# Side-chain changes in a minibinder for a lactoylglutathione lyase family enzyme

The target was a catechol 2,3-dioxygenase-like lactoylglutathione lyase family enzyme.

Target sequence: MADDAPPRMRATSVSIGTPRPRQAAAFYAALLGWRVTADDGPGPGEPPEAGWAQVAPPRGETGLTINLEHERHFVAPVWPARPGEPLASQHLDVQVDGDLDAAVAHALACGARLADPQPQGDVRVMLDPDGHPFCLFV

Starting binder sequence: DDDRPWYESRIRLRYRDREYDATVYLRAVRTEDPDYAGQSRAVIRDEELDRLGVQYHGPVRLVRNRLIGFLVDRDGRYHPVNVRLQ

Predicted structure:
Amino acid sequence: MADDAPPRMRATSVSIGTPRPRQAAAFYAALLGWRVTADDGPGPGEPPEAGWAQVAPPRGETGLTINLEHERHFVAPVWPARPGEPLASQHLDVQVDGDLDAAVAHALACGARLADPQPQGDVRVMLDPDGHPFCLFV
Amino acid sequence: DDDRPWYESRIRLRYRDREYDATVYLRAVRTEDPDYAGQSRAVIRDEELDRLGVQYHGPVRLVRNRLIGFLVDRDGRYHPVNVRLQ
């Protein structure tokens, strides 16, 4: 074992599985005001929706990038969770500076859907175009 | 769109109890992110694996001419891959 310090490690990204990586990247870029930093289309013999894409914070800002990875056998998660149905095991939390209702309207305009049910009034659970839940909060 | 060519190579894969002589297509990811410099995308093609719905999954770093990652089947099971390109 090394001494008491853990190995130096740095998380660089989160990966989201999706049937349409480039469209998912466009959604997150519009939602967050971020940049599409990689936008790779289908390879030989792949369906037209295949590919790989990446979304990163604006230049000069730090943070985890979002990788959008093609899942050929994608099945949308079910929210809220039900026994035996596909689980959304991870999600993004998106802090909103100011008006939560305005943020919901923006997310809807980008292609998100409002989930049902909703928790208390300081959080809104949204679904991305592929059905992944994410939270807007103040 | 990106019109750079894909590098084509051959690989021998094991999936369940069978071996497959498959084609791998490789192309460097074009990205502004320096943390991803040198990463490639891989697409594996074989008539039978394609029919079975088996897909390569994983970031690709070619280490000593080896493809290292996973095959993902229709059931969502991951099968490790560590094979030499030829």

All structures and effects on binding described here came from computational prediction, not laboratory measurement.

## Loops and strands facing the target

The first step, V29->P/D73->A, appeared to impair predicted binding severely, and no reliable complex was modelled. The binder's V29 had rested against target W52, while D73 only grazed target H73. Proline may have distorted the loop, although the two mutations were not tested separately.

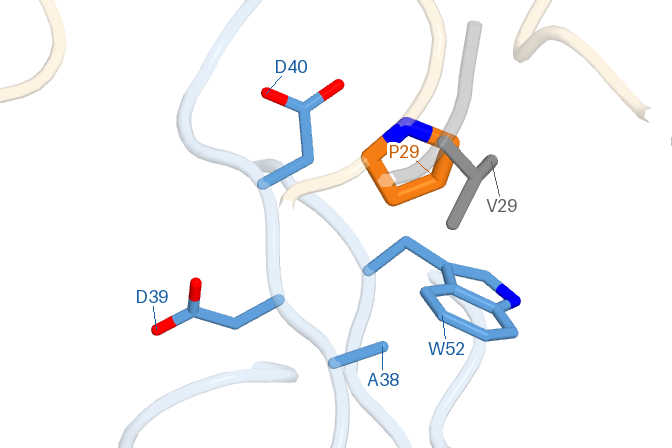
V29->P near target D40 and W52, with the old side chain gray, the new one orange and target residues blue. In every panel, a dashed line is a polar contact in that particular model; some don't hold up in repeat predictions, and the text doesn't count them.

With R27->K/Q55->P, the binder's predicted hold loosened greatly, leaving its placement uncertain. R27 had formed a salt bridge with target D40, and Q55 had hydrogen-bonded to target H70 and the R72 backbone. Lysine kept the charge, but proline could not reproduce glutamine's side-chain bonds.

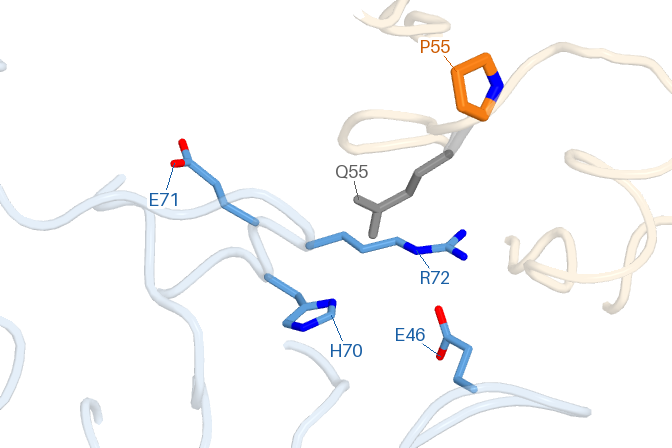
Q55->P near target H70, E71 and R72, with the variant overlaid on the earlier design's pose.

The V43->H/G53->Y/D73->N variant was dropped, with far weaker predicted binding and no dependable pose. The binder's V43 had lain against target E46, and the G53 backbone had bonded to target H73. Aromatic rings may have crowded these small sites.

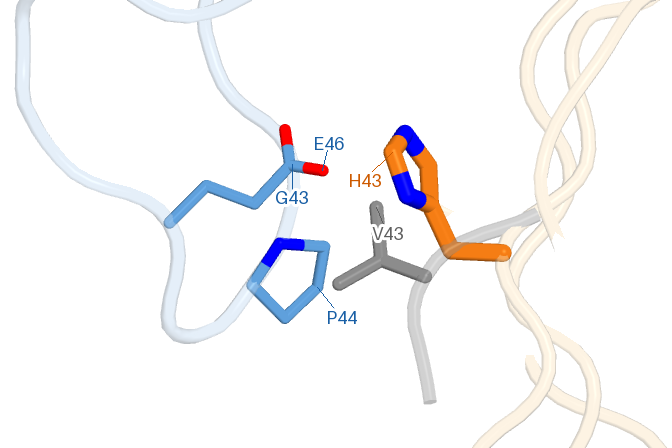
V43->H beside target G43, P44 and E46.

D35->T/R45->D appeared to leave predicted binding about the same, and the parent sequence was retained. Threonine gave up the salt bridge to target R10, and aspartate lost arginine's contacts with target P44 and G45. Both sets of contacts therefore seemed dispensable.

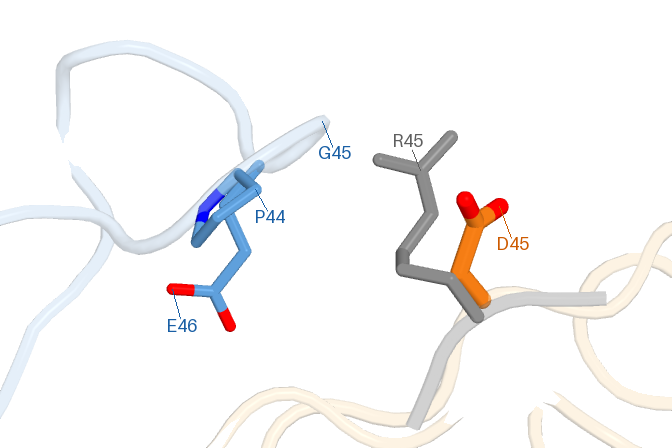
R45->D beside target P44, G45 and E46.

With D1->A/R41->G/Q55->N, the predicted hold weakened sharply, and the model found no convincing arrangement. The binder's D1 had made no lasting contact, but R41 had paired with target D40 and E46 and bonded to the G41 backbone. Glycine removed that side chain, while asparagine shortened the reach of position 55 toward target H70 and R72.

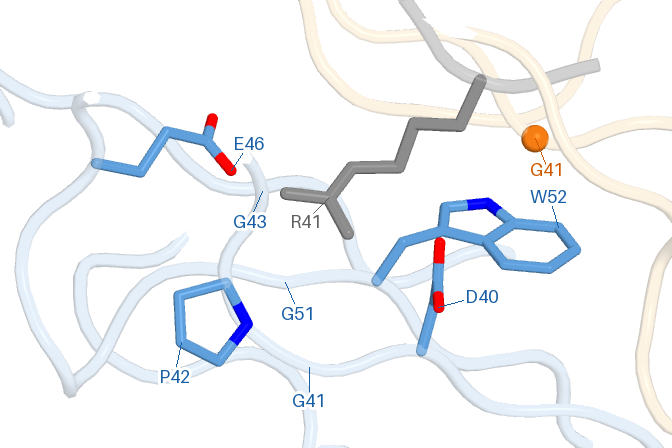
R41->G among target D40, G41, E46 and W52.

## The binder's periphery

The R64->G/F70->A variant was predicted to bind better and became the parent sequence. Neither position touched the target consistently, before or after. The binder's H57 gained a hydrogen bond to target E71, while Y36 and R45 each lost a bond. These scattered changes did not clearly explain the gain.

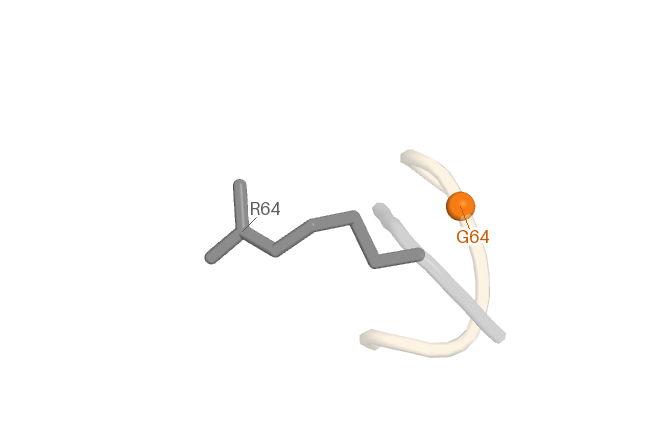
R64->G, with no target residue near enough to draw.

## The surface around target T37, W52 and Q54

T31->V/R45->K appeared to impair predicted binding. The binder's T31 had hydrogen-bonded to the target's T37 backbone and Q54 side chain. Valine, similar in shape but without a hydroxyl, made neither bond, and neighbouring D33 also let go of target Q54. Since R45 had scarcely touched the target, the missing hydroxyl was the likelier cause.

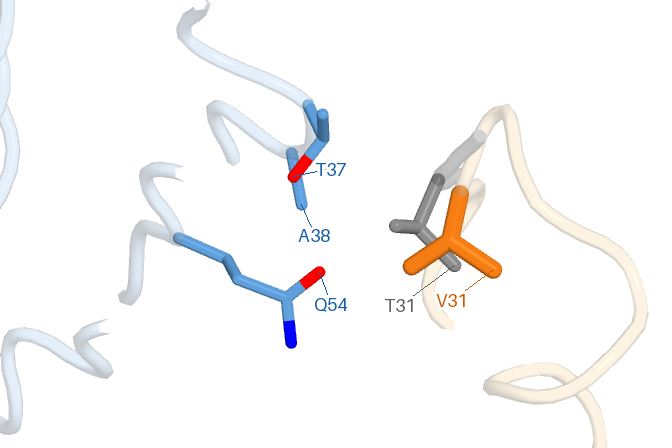
T31->V beside target T37, A38 and Q54.

With Y36->Q/D50->Q/R74->N, the modelled hold loosened considerably. The binder's Y36 had lain against target W52 and Q54 and bonded to N67, whereas glutamine only brushed them. Neutralising D50 removed a salt bridge to target R72, and asparagine at 74 lost the bond to target H73. Any of these losses could have contributed.

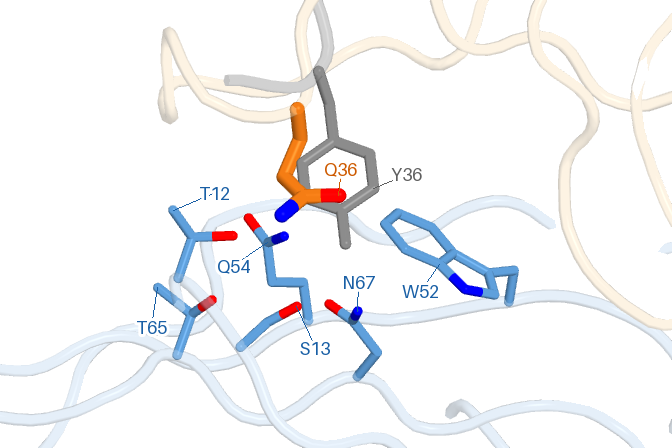
Y36->Q among target S13, W52, Q54 and N67.

The V29->A/R41->N/R74->Y variant was set aside for weaker predicted binding. Alanine still met target W52 and tyrosine touched target H73, but neutral asparagine replaced the salt bridges to target D40 and E46 with hydrogen bonds to D40 and W52. The binder shifted, and its E32 lost bonds to target R35 and T37. New salt bridges elsewhere apparently did not compensate.

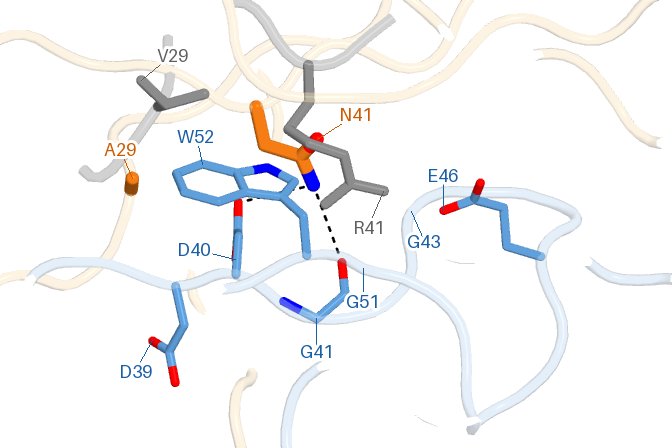
R41->N and V29->A near target D40, E46 and W52.

T31->Q/D33->L/R45->E appeared to reduce predicted binding substantially. Glutamine leaned on target A38 without threonine's hydrogen bonds, leucine could not replace aspartate's bond to target Q54, and glutamate made no stable contact. The binder's loop seemed to need short polar side chains here.

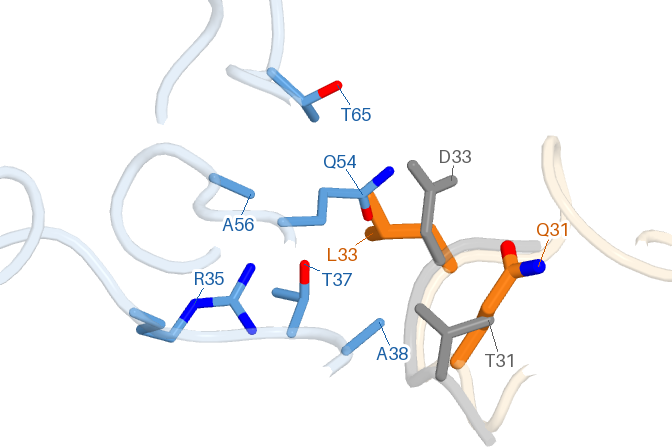
D33->L and T31->Q near target T37, A38 and Q54.

With R30->Y/G53->R, the predicted hold loosened. Tyrosine, like the arginine before it, only skimmed target T37 and A38, while the new arginine settled against target H73. The binder's D33 and Q55 lost their bonds to target Q54 and H70, respectively, suggesting that added bulk disturbed the fit.

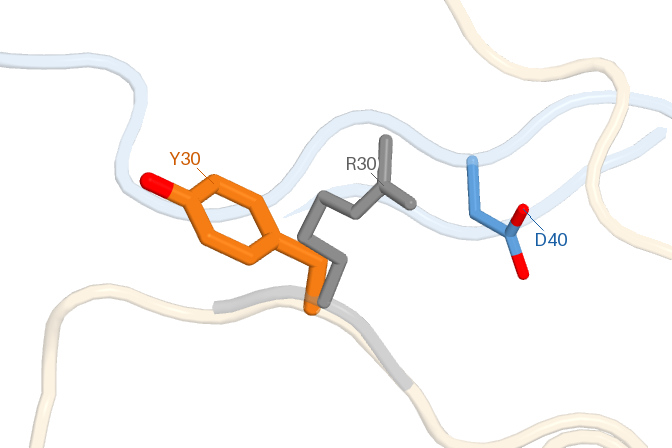
R30->Y with target D40.

The R14->P/V29->L variant improved predicted binding and was carried forward. Position 14 stayed clear of the target. Valine had only grazed target W52 in the parent sequence, whereas the longer leucine reached both W52 and D40, plausibly filling spare room. The binder's D35 and Y36 regained bonds to target R10 and S13, although T31 lost its bond to target Q54. A contribution from proline could not be excluded.

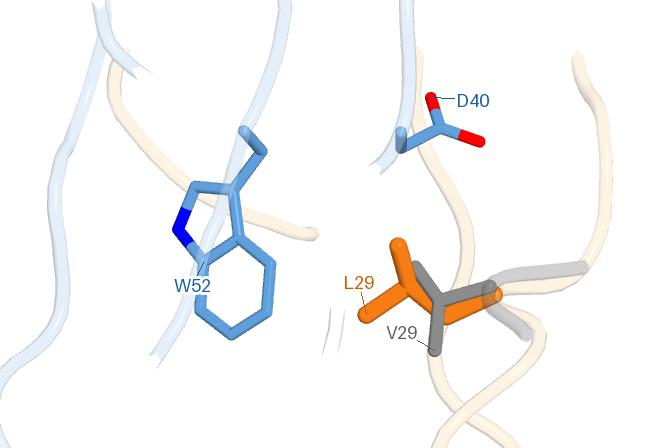
V29->L beside target D40 and W52.

## Outer positions and the target's acidic loop

V63->P/N65->G appeared to have little effect on predicted binding and was not adopted. Neither position engaged the target in either form. The binder's H57 lost its bond to target E71, which suggested that this bond mattered little.

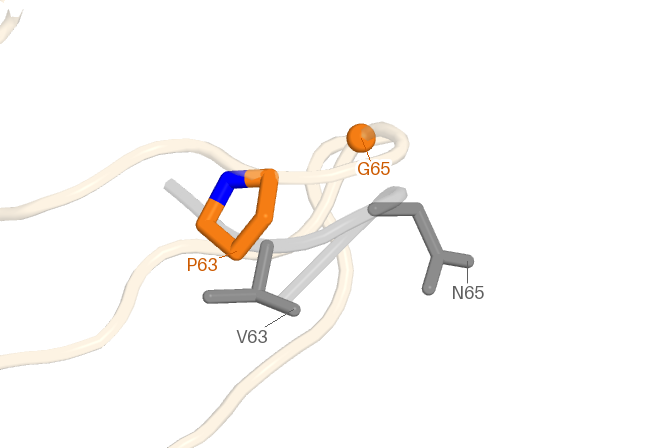
V63->P and N65->G, with no target residue close enough to show.

With R41->H/Q55->W, the computed hold slackened markedly. Histidine still hydrogen-bonded to target D40 and E46 but, being largely uncharged, formed no salt bridges. Tryptophan spread across target E71, R72 and H73 without glutamine's hydrogen bonds. Ring contacts seemed a poor exchange for these polar interactions.

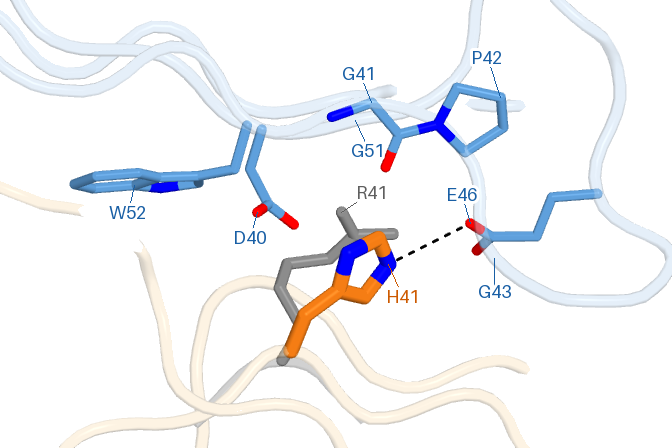
R41->H among target D40, P42 and E46.

The L29->Y/V43->E variant was rejected, with much poorer predicted binding and no trustworthy complex. Tyrosine may have been too large for the space leucine filled beside target D40 and W52. Glutamate, replacing a valine that rested on target E46, would also have brought like charges together.

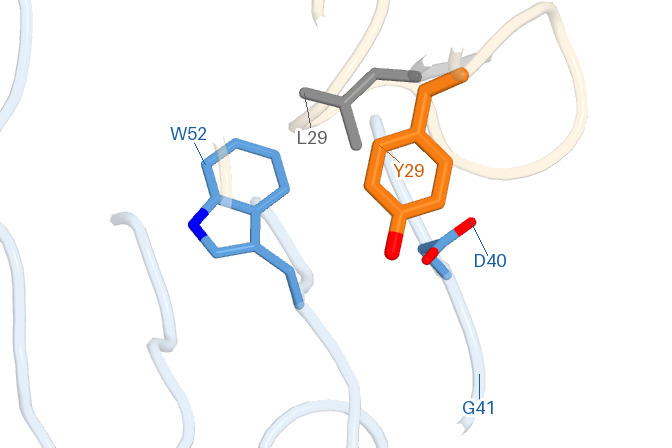
L29->Y near target D40, G41 and W52, with the variant superimposed on the earlier design's pose.

## The target's strands and the edges of the site

T31->H/R45->M appeared to weaken predicted binding. Histidine touched target A38 and W52 but forfeited the bond to the T37 backbone, and methionine moved the contact at position 45 from target G45 to P44. As with the earlier replacements of T31, the binder's D33 bond to target Q54 disappeared.

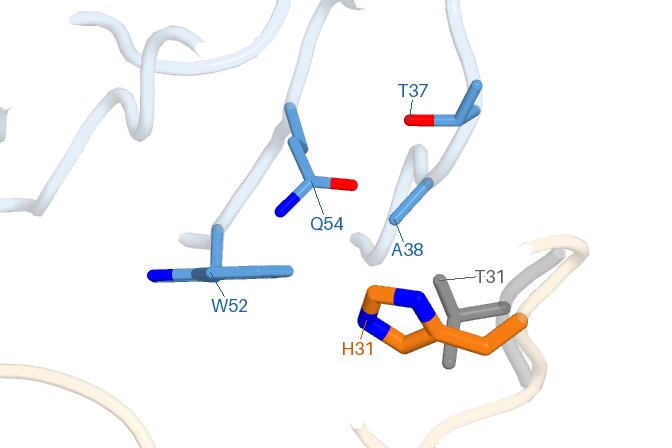
T31->H beside target T37, A38, W52 and Q54.

With D1->S/Y15->L/G58->Q, the predicted hold tightened, and this variant became the parent sequence. Positions 1 and 15 made no persistent contacts, and glutamine, like glycine, only brushed target W52 and E69. Elsewhere, the binder's R4 paired with target D40, and the backbones of G53 and V54 bonded to target H73 and R72, while Q55 and H57 lost hydrogen bonds. The benefit seemed indirect and could not be assigned to one mutation.

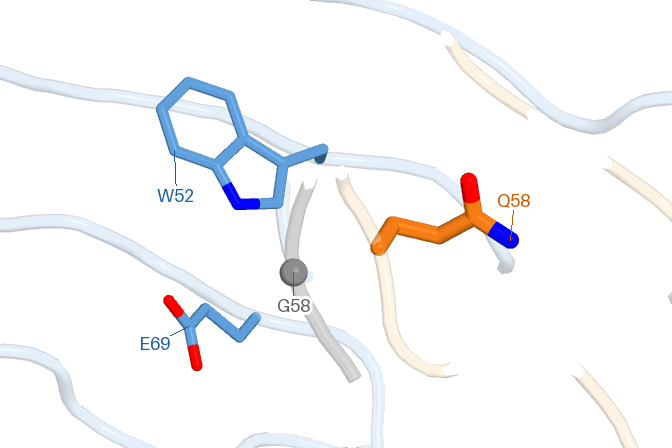
G58->Q near target W52 and E69.

The R12->T/V83->A variant was discarded for weaker predicted binding. Both positions lay in binder strands without sustained target contact, yet V54 lost its backbone bond to target R72. The mutations may have unsettled the binder's sheet, but the contacts alone did not establish a cause.

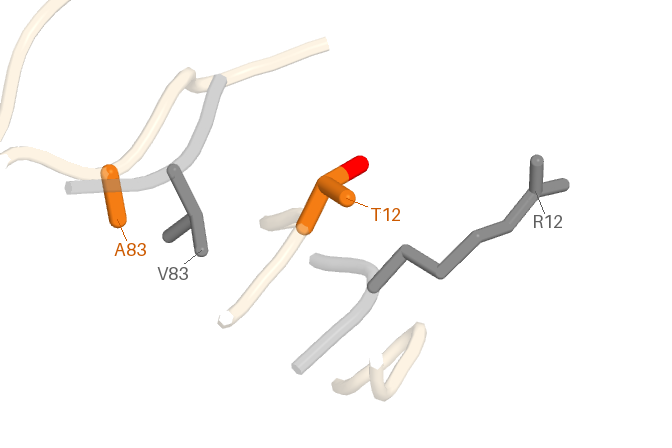
R12->T and V83->A, with no target residue within drawing range.

## What the target favored

The best design combined R64->G/F70->A, R14->P/V29->L and D1->S/Y15->L/G58->Q. Its interface was modelled with confidence, and its predicted binding was far better than that of the starting binder.

Final binder sequence: SDDRPWYESRIRLPLRDREYDATVYLRALRTEDPDYAGQSRAVIRDEELDRLGVQYHQPVRLVGNRLIGALVDRDGRYHPVNVRLQ

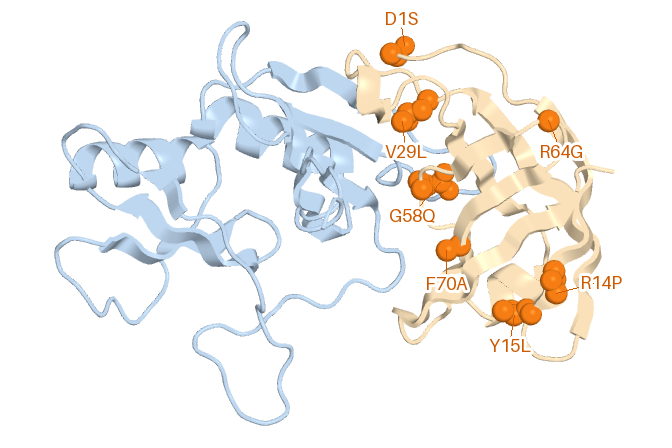
The final complex, with the target pale blue, the binder pale orange and side chains that differ from the start as orange spheres.

Because mutations came in groups, preferences at individual positions remained inferences. The predictions favored positive charge facing the target's acidic loop, with binder R41 bridging target D40 and E46, and R4 and R27 also meeting D40. Beside target W52, they favored a medium-sized aliphatic leucine at binder position 29 and an aromatic tyrosine at 36, whose hydroxyl could bond to target S13 and N67.

Along the target's strands, the preferred binder residues were short and polar: T31 for the T37 backbone and D33 for Q54. Between them, acidic E32 paired with target R35 and R59. Target R72 and H73 were held by the binder's acidic D50, the backbones of G53 and V54, and the long polar side chains of Q55 and R74. Binder positions 35, 45, 63 and 65 seemed more tolerant.

The predictions disfavored variants that removed the charge at binder position 41, replaced T31 or Q55, enlarged G53, or put histidine or glutamate at 43. Proline, alanine and tyrosine at 29 likewise occurred only in poorer variants. Positions away from the target could not be assumed neutral, since changing them both raised and lowered predicted binding.